User: The target is the flagellar assembly factor FliW from Microbacteriaceae: MTTTVEFLAAPVGLEPLRDFQLSPVDGADHLYALRSLADPDVRLYLLDGMLFPSYAPELTDEQAAELALRSSDDAALYLVVNPSTAQMTVNLLAPIVVNARSGRAAQVILEDKTWSIAAPLSGLI
The starting antibody Fv is: VH: QVQLVQSGAEVKKPGASVKVSCKAFGYTGSLDSIHWVRQAPGQGLEWVGWIIPPIGETNYAQKFQGRVTMTRDTSISTAYMELSRLRSDDTAVYYCARNNIRTGAFDIWGQGTMVTVSS VL: DIQMTQSPSSVSASVGDRVTIACRASESVNNFLNWYQQRPGKAPQLLIYAASNLHSGVPSRFSGSGSGTDFTLTINSLQPEDFATYYCQQLYSSPLTFGGGTKLEIK

Predicted starting complex, target first:
Amino acid sequence: MTTTVEFLAAPVGLEPLRDFQLSPVDGADHLYALRSLADPDVRLYLLDGMLFPSYAPELTDEQAAELALRSSDDAALYLVVNPSTAQMTVNLLAPIVVNARSGRAAQVILEDKTWSIAAPLSGLI
Amino acid sequence: QVQLVQSGAEVKKPGASVKVSCKAFGYTGSLDSIHWVRQAPGQGLEWVGWIIPPIGETNYAQKFQGRVTMTRDTSISTAYMELSRLRSDDTAVYYCARNNIRTGAFDIWGQGTMVTVSS
Amino acid sequence: DIQMTQSPSSVSASVGDRVTIACRASESVNNFLNWYQQRPGKAPQLLIYAASNLHSGVPSRFSGSGSGTDFTLTINSLQPEDFATYYCQQLYSSPLTFGGGTKLEIK
Repeated sequence: MTTTVEFLAAPVGLEPLRDFQLSPVDGADHLYALRSLADPDVRLYLLDGMLFPSYAPELTDEQAAELALRSSDDAALYLVVNPSTAQMTVNLLAPIVVNARSGRAAQVILEDKTWSIAAPLSGLI
Repeated sequence: QVQLVQSGAEVKKPGASVKVSCKAFGYTGSLDSIHWVRQAPGQGLEWVGWIIPPIGETNYAQKFQGRVTMTRDTSISTAYMELSRLRSDDTAVYYCARNNIRTGAFDIWGQGTMVTVSS
Repeated sequence: DIQMTQSPSSVSASVGDRVTIACRASESVNNFLNWYQQRPGKAPQLLIYAASNLHSGVPSRFSGSGSGTDFTLTINSLQPEDFATYYCQQLYSSPLTFGGGTKLEIK
């Protein structure tokens, strides 16, 4: 199901782009494409955070309030995938959090800096 | 179980192109990459490149840049490798293999496709 | 490119022997190293992934060790079906590269 997502601030490195379309990728369970509405050449690949049951990051109260999250059930968590390496990796330090009701989103840089920006998928699933 | 089945042997003249197919059976949605590896008669294994079929991203060994194209048709679970401007030292068995994303290893291989380039 | 050097290039051993095959990378590949077995006329088959993990269905007489640049495949209590060529492979960086192979002959 394709969903419109509006970032509170552009994802890191994608300034000034804030409006995106999130759609599932055919043939790859839990994989999504996040495509800019303003610049169709700009896209990211995301994995659904539910694929990673031991990944349970904590948002600050301020981060949750900015996204208008009332509970953890309101949040859809996604991890940015880098498919261009010899090892496919995900960014665990800076997940994308979407308010599932409104489509409001942010790329959240977690306070726990022990999370890897390039964690190999083979170690996680 | 999961299986990779490749197209049949090819005989080509120098300067021609060859397109080898690799059809997956028993697959479900996956980020696994499909790698192409060749083996000249009596020789070791040489990596050609990979494709990630759901997204179409590719990576080629520099030796093959400009001569190899990897594509896919997700509707029939098939990956392709096309090698152009063939020369006699391209004579080899060409394998496709799945890189299992969980283990980081080629755990499933096709049976191989012999490509013979001769005048 | 990361070069993978295998030694010996061939080895002859008797059933029941312990055989050790070495693989050296020209620069660190951490633990991103796999071992494959190839019987004559057949596609390679995975034995060991991530340097030391035994692939499902592979007999426990096979083991792998090492990290960084120096890796070893060991076959304990060699069996007649172990006649094959063995390849190491790094998956640390592109281009992916294989060792030159070690041919194991059973006396």
Where do they meet?

Model: Mostly on target loops 25–29, 83–88 and 120–125, with target Leu31, Tyr45 and Leu47 contributing from strands. The heavy chain reaches all three loops, while the light chain sits around target Gln87 and Pro120. Numbering is sequential along each chain, not by an antibody scheme. All structures and outcomes here are predicted, not measured.

User: The first round is heavy-chain Pro54Ser, in CDR-H2, where proline rests on target Gly27 and Ala28. Upgrade or downgrade?

Model: A large predicted downgrade, so the start remains the incumbent, the best design so far. The variant cannot be placed reliably. Proline's rigid ring may shape the loop to fit these small target residues.

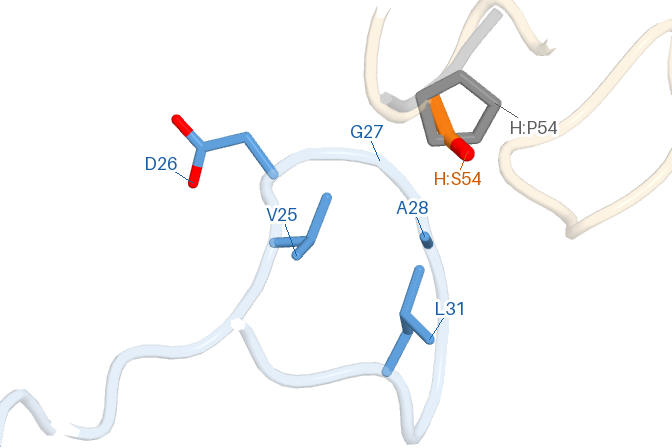
Heavy-chain Pro54Ser near target Gly27 and Ala28, with the old side chain gray, the new one orange and target residues blue. Here and below, any dashes link polar atoms that lie close in one sampled model; the text follows the consensus of the predictions, so the two can differ.

User: Light-chain Ser93, in CDR-L3, grazes target Ala86. If the incumbent acquires Ser93Tyr, which way does binding move?

Model: Downward, by prediction, so serine stays. No dependable binding geometry emerges; the aromatic ring may be too bulky here.

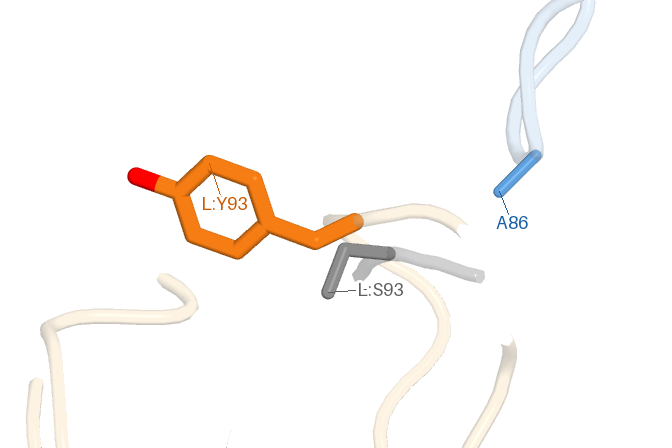
Light-chain Ser93Tyr beside target Ala86.

User: Heavy-chain Ile101, in CDR-H3, lies against target Leu121 and shares a backbone hydrogen bond with target Ser122. With Ile101Gln, is binding predicted to drop?

Model: Yes, sharply, and the complex becomes uncertain. A polar amide probably suits this greasy patch poorly.

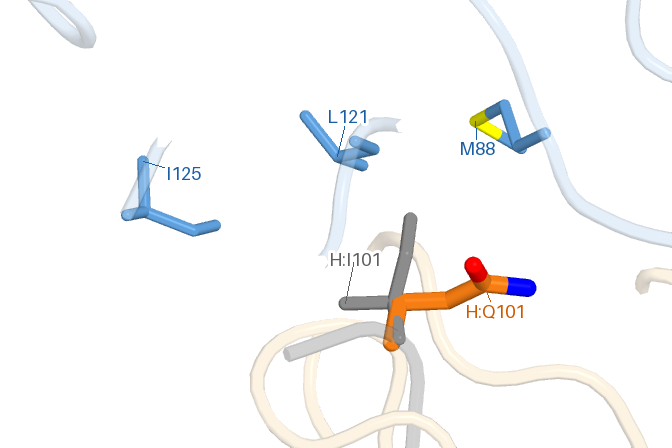
Heavy-chain Ile101Gln among target Met88, Leu121 and Ile125.

User: Heavy-chain Gly29Arg replaces a CDR-H1 glycine that only brushes target Gly27, Ala28 and Asp29. Stronger or weaker?

Model: Stronger, as modelled, and this becomes the incumbent. Arginine lies along target Gly27 and Asp29 and forms a salt bridge with the latter. Pairing those charges, where glycine has no side chain to offer, likely explains the gain.

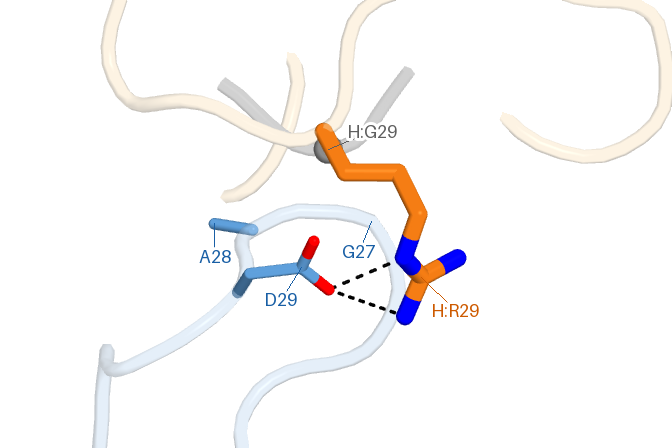
Heavy-chain Gly29Arg beside target Gly27, Ala28 and Asp29.

User: Next is heavy-chain Ile52Asp + light-chain Leu96Asp. The isoleucine contacts target Pro83 and Met88, and the leucine skims target Ala86. Upgrade or downgrade?

Model: A severe predicted downgrade, with no trustworthy placement. Burying carboxylates against nonpolar surface is probably costly, though neither change can be blamed alone.

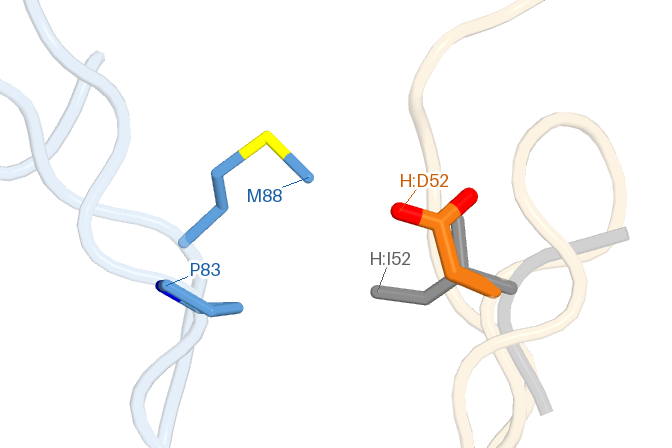
Heavy-chain Ile52Asp near target Pro83 and Met88.

User: In the incumbent, heavy-chain Ile101 touches target Ile125 and bonds to the backbone of target Ser122. Where would Ile101Leu move binding?

Model: Downward, the prediction says. Leucine keeps the backbone bond but leans on target Met88 instead of Ile125. Since the two side chains are the same size, branching seems to matter as well as hydrophobicity.

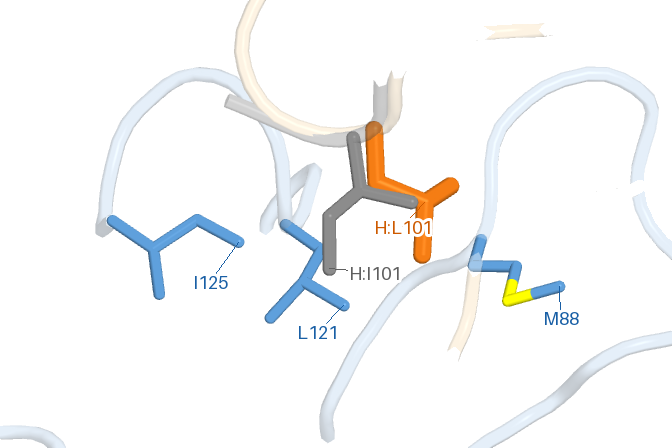
Heavy-chain Ile101Leu among target Met88, Leu121 and Ile125.

User: Assume heavy-chain Ile52Leu + Pro54Leu. The isoleucine meets target Pro83 and Met88, and the proline meets target Ala28. Is binding predicted to drop?

Model: Yes, steeply, and no reliable arrangement is found. Losing the proline may be enough, given the serine result, but this round does not separate the changes.

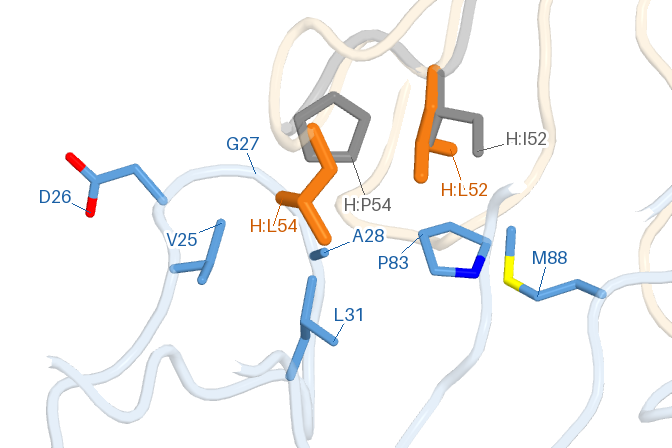
Heavy-chain Ile52Leu + Pro54Leu laid onto the earlier design's pose, near target Ala28, Pro83 and Met88.

User: Consider heavy-chain Leu31Trp + Trp50His. The leucine nestles against target Leu31, Leu47 and Met88, and the tryptophan covers target Pro83 and Ser84. Stronger or weaker?

Model: Much weaker, as computed. The new tryptophan keeps the leucine's partners, adds target Ala28 and Leu121, and hydrogen-bonds to the backbone of target Asp29. However, histidine hardly reaches target Ser84 and Thr85, and the antibody shifts. That shift and the lost packing at heavy-chain 50 may outweigh the added contacts.

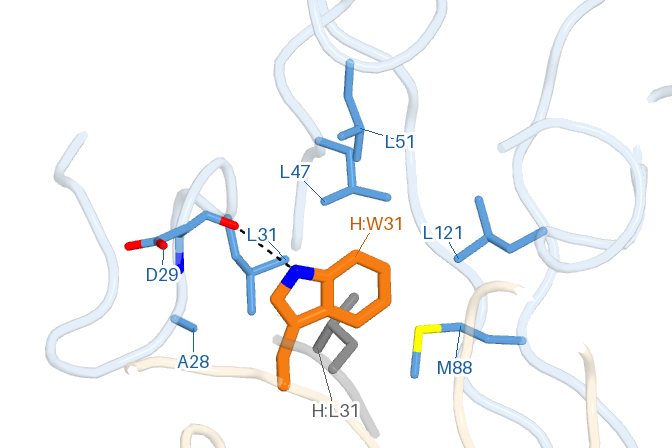
Heavy-chain Leu31Trp with target Asp29, Leu31, Leu47 and Met88.

User: Heavy-chain Ile101Val shortens the residue that touches target Ile125 and bonds to target Ser122. Upgrade or downgrade?

Model: A predicted upgrade, and it is carried forward. Valine settles against target Met88 and Leu121, although the backbone bond is not seen. Taken with glutamine and leucine, this suggests the patch prefers a compact, beta-branched, nonpolar side chain.

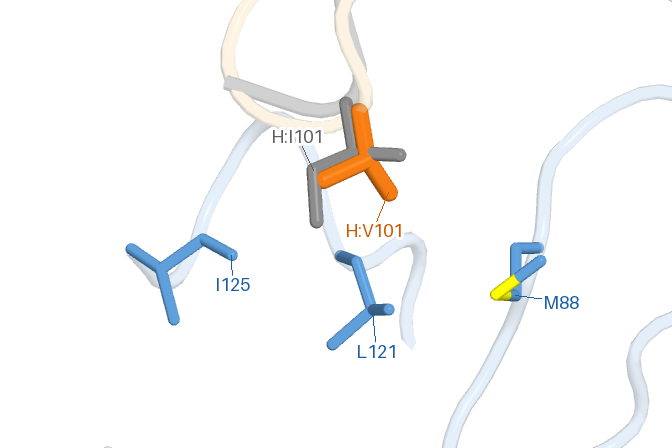
Heavy-chain Ile101Val among target Met88, Leu121 and Ile125.

User: Light-chain Ser94, in CDR-L3, makes glancing contact with target Ala86. If the incumbent acquires Ser94Ile, which way does binding go?

Model: Upward, by prediction, so isoleucine is kept. It presses on target Thr85 and Ala86, and heavy-chain Trp50 now reaches that alanine too. The larger nonpolar side chain probably fills space that serine leaves open.

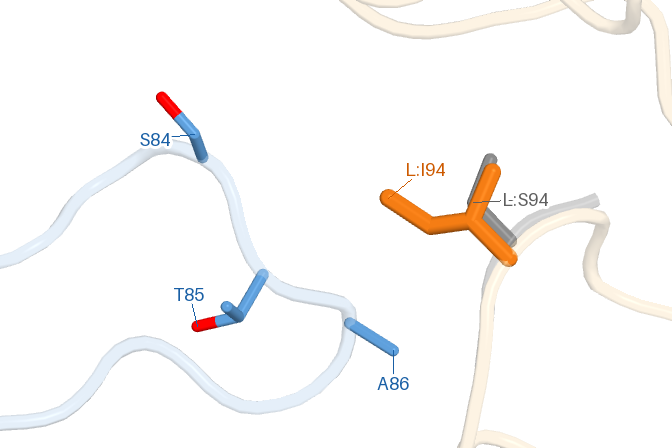
Light-chain Ser94Ile beside target Ser84, Thr85 and Ala86.

User: Heavy-chain Arg102, in CDR-H3, rests against target Ile125. Is Arg102Asn predicted to lower binding?

Model: Yes, greatly. Asparagine only skims target Leu121, Ser122 and Ile125. Heavy-chain Pro54 regains target Gly27 and heavy-chain Val101 bonds to target Ser122, but these do not compensate. Arginine's long aliphatic stem likely supplies packing that asparagine is too short to provide.

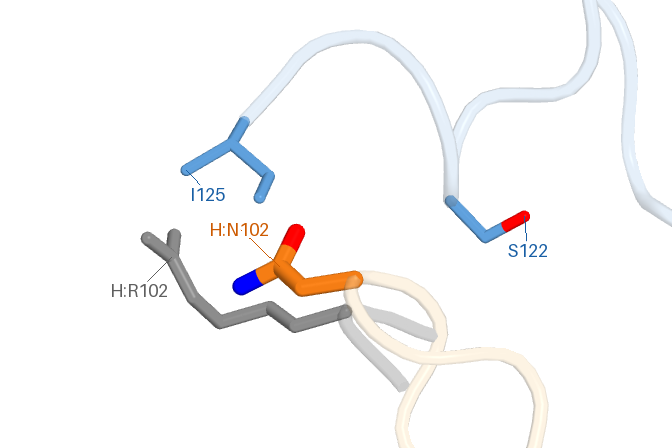
Heavy-chain Arg102Asn near target Ser122 and Ile125.

User: Heavy-chain Leu31Asp + Arg102Phe replaces both the leucine on target Leu31, Leu47 and Met88 and the arginine on target Ile125. Stronger or weaker?

Model: Far weaker, as modelled, with no credible docking arrangement. A charge in the hydrophobic cluster is a plausible cause, but phenylalanine's share is unknown.

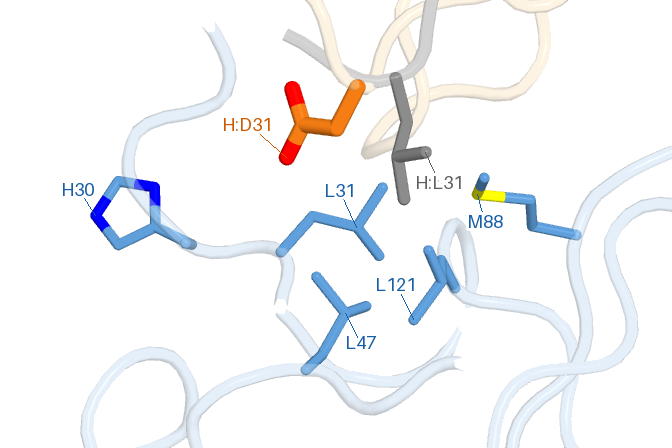
Heavy-chain Leu31Asp facing target Leu31, Leu47 and Met88.

User: Take heavy-chain Thr103Ile + light-chain Tyr92Asn. The threonine just brushes target Ser122, and the tyrosine target Ala86. Upgrade or downgrade?

Model: A predicted upgrade, and both join the incumbent. The new residues touch the same partners just as lightly, so their own contacts do not explain it. Nearby, heavy-chain Val101 and Arg102 gain backbone hydrogen bonds with target Ser122 and Gly123, respectively. The pair may help seat CDR-H3, though neither change earns separate credit.

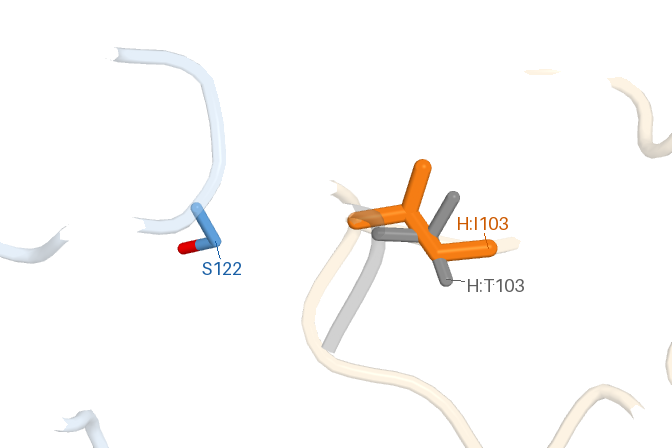
Heavy-chain Thr103Ile beside target Ser122.

User: Heavy-chain Glu57, in CDR-H2, sits at the fringe of target Tyr45, Pro83 and Ser84. Where would Glu57Thr move binding?

Model: Probably nowhere; the prediction is about level, and the incumbent stays. Threonine makes no lasting target contact, suggesting that neither residue contributes much.

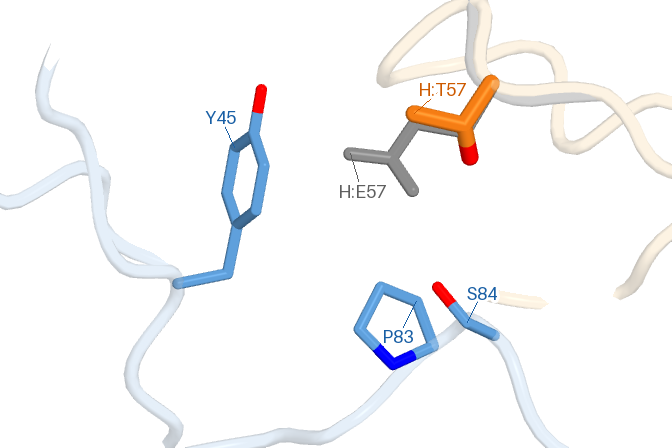
Heavy-chain Glu57Thr near target Tyr45, Pro83 and Ser84.

User: Assume heavy-chain Arg29His + Val101Asp. The arginine touches target Gly27 and holds target Asp29 by a salt bridge and a backbone bond. The valine contacts target Met88 and Leu121 and bonds to Ser122. Is binding predicted to drop?

Model: Yes, by a wide margin. Histidine loses steady contact, and aspartate retains only the backbone bond. Heavy-chain Ser30 picks up target Ala28 and the backbone of target Asp29, apparently too little to replace both the charge pair and the nonpolar packing.

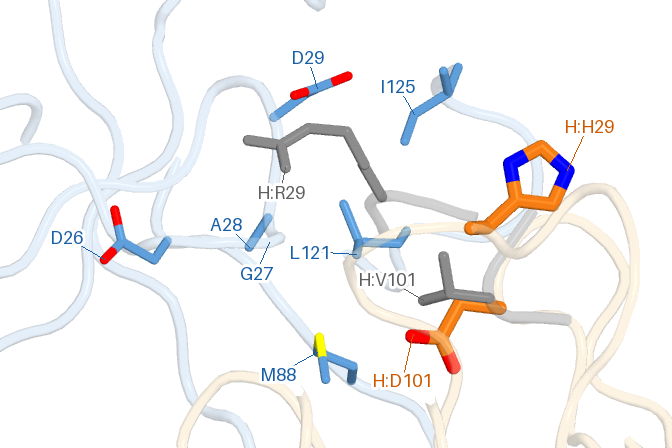
Heavy-chain Arg29His + Val101Asp with target Gly27, Asp29, Met88 and Leu121.

User: What about heavy-chain Gly104Tyr + light-chain Leu91Phe? The glycine grazes target Gln87 and Ser122, and the leucine's backbone hydrogen-bonds to that glutamine. Stronger or weaker?

Model: Much weaker, by prediction. Tyrosine contacts target Gln87, Pro120 and Ser122 and hydrogen-bonds to the target backbone at Met88, Leu121 and Ser122. Phenylalanine keeps the glutamine bond and adds target Ala86, while light-chain Asn92 also bonds to that glutamine. But heavy-chain Val101 and Arg102 lose their backbone bonds, and light-chain Phe32 loses target Pro120. The added bulk seems to pry CDR-H3 out of its pairing.

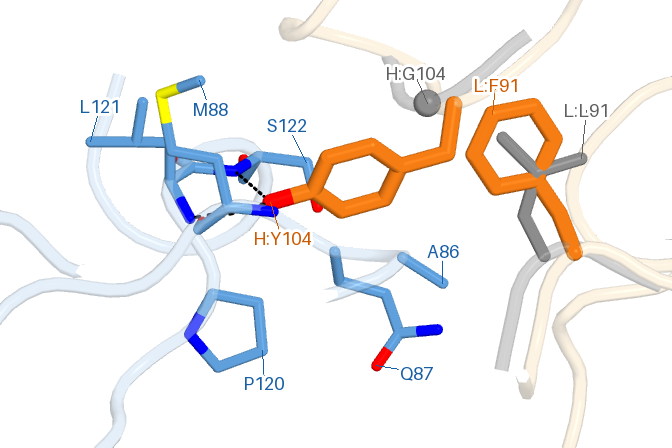
Heavy-chain Gly104Tyr + light-chain Leu91Phe with target Ala86, Gln87, Pro120 and Ser122.

User: Which design comes out best overall?

Model: The one carrying heavy-chain Gly29Arg + Ile101Val + Thr103Ile and light-chain Tyr92Asn + Ser94Ile. It is predicted to bind far better than the start, with a confidently modelled interface.
Its sequence is: VH: QVQLVQSGAEVKKPGASVKVSCKAFGYTRSLDSIHWVRQAPGQGLEWVGWIIPPIGETNYAQKFQGRVTMTRDTSISTAYMELSRLRSDDTAVYYCARNNVRIGAFDIWGQGTMVTVSS VL: DIQMTQSPSSVSASVGDRVTIACRASESVNNFLNWYQQRPGKAPQLLIYAASNLHSGVPSRFSGSGSGTDFTLTINSLQPEDFATYYCQQLNSIPLTFGGGTKLEIK

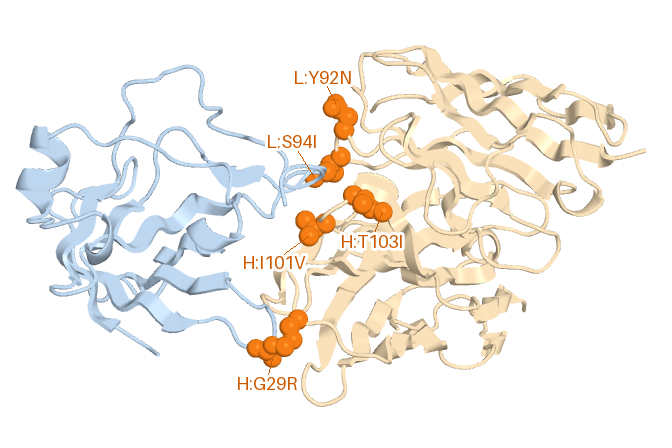
The whole final complex, with the target pale blue, the binder pale orange and side chains that differ from the start as orange spheres.

User: What does this target want from a binder?

Model: The predictions favor a closely fitted nonpolar center: heavy-chain Leu31 on target Leu31, Leu47 and Met88, and a small branched valine at heavy-chain 101 on target Met88 and Leu121. Heavy-chain Trp50, Ile52 and Ile55, with light-chain Ile94, lay hydrophobic side chains along target 83–86, while light-chain Phe32 and the Leu91 backbone hold target Gln87.

Around that center, they favor arginine at heavy-chain 29 to pair with target Asp29, proline at heavy-chain 54 against target Ala28, and the long heavy-chain Arg102 over target Ile125. They also favor CDR-H3 backbone pairing with target Ser122 and Gly123, seen with heavy-chain Ile103 and light-chain Asn92 together.

They disfavor polar or acidic residues on the nonpolar patches, losing the proline, tyrosine at light-chain 93, and bulky combinations that add contacts while disturbing the existing fit.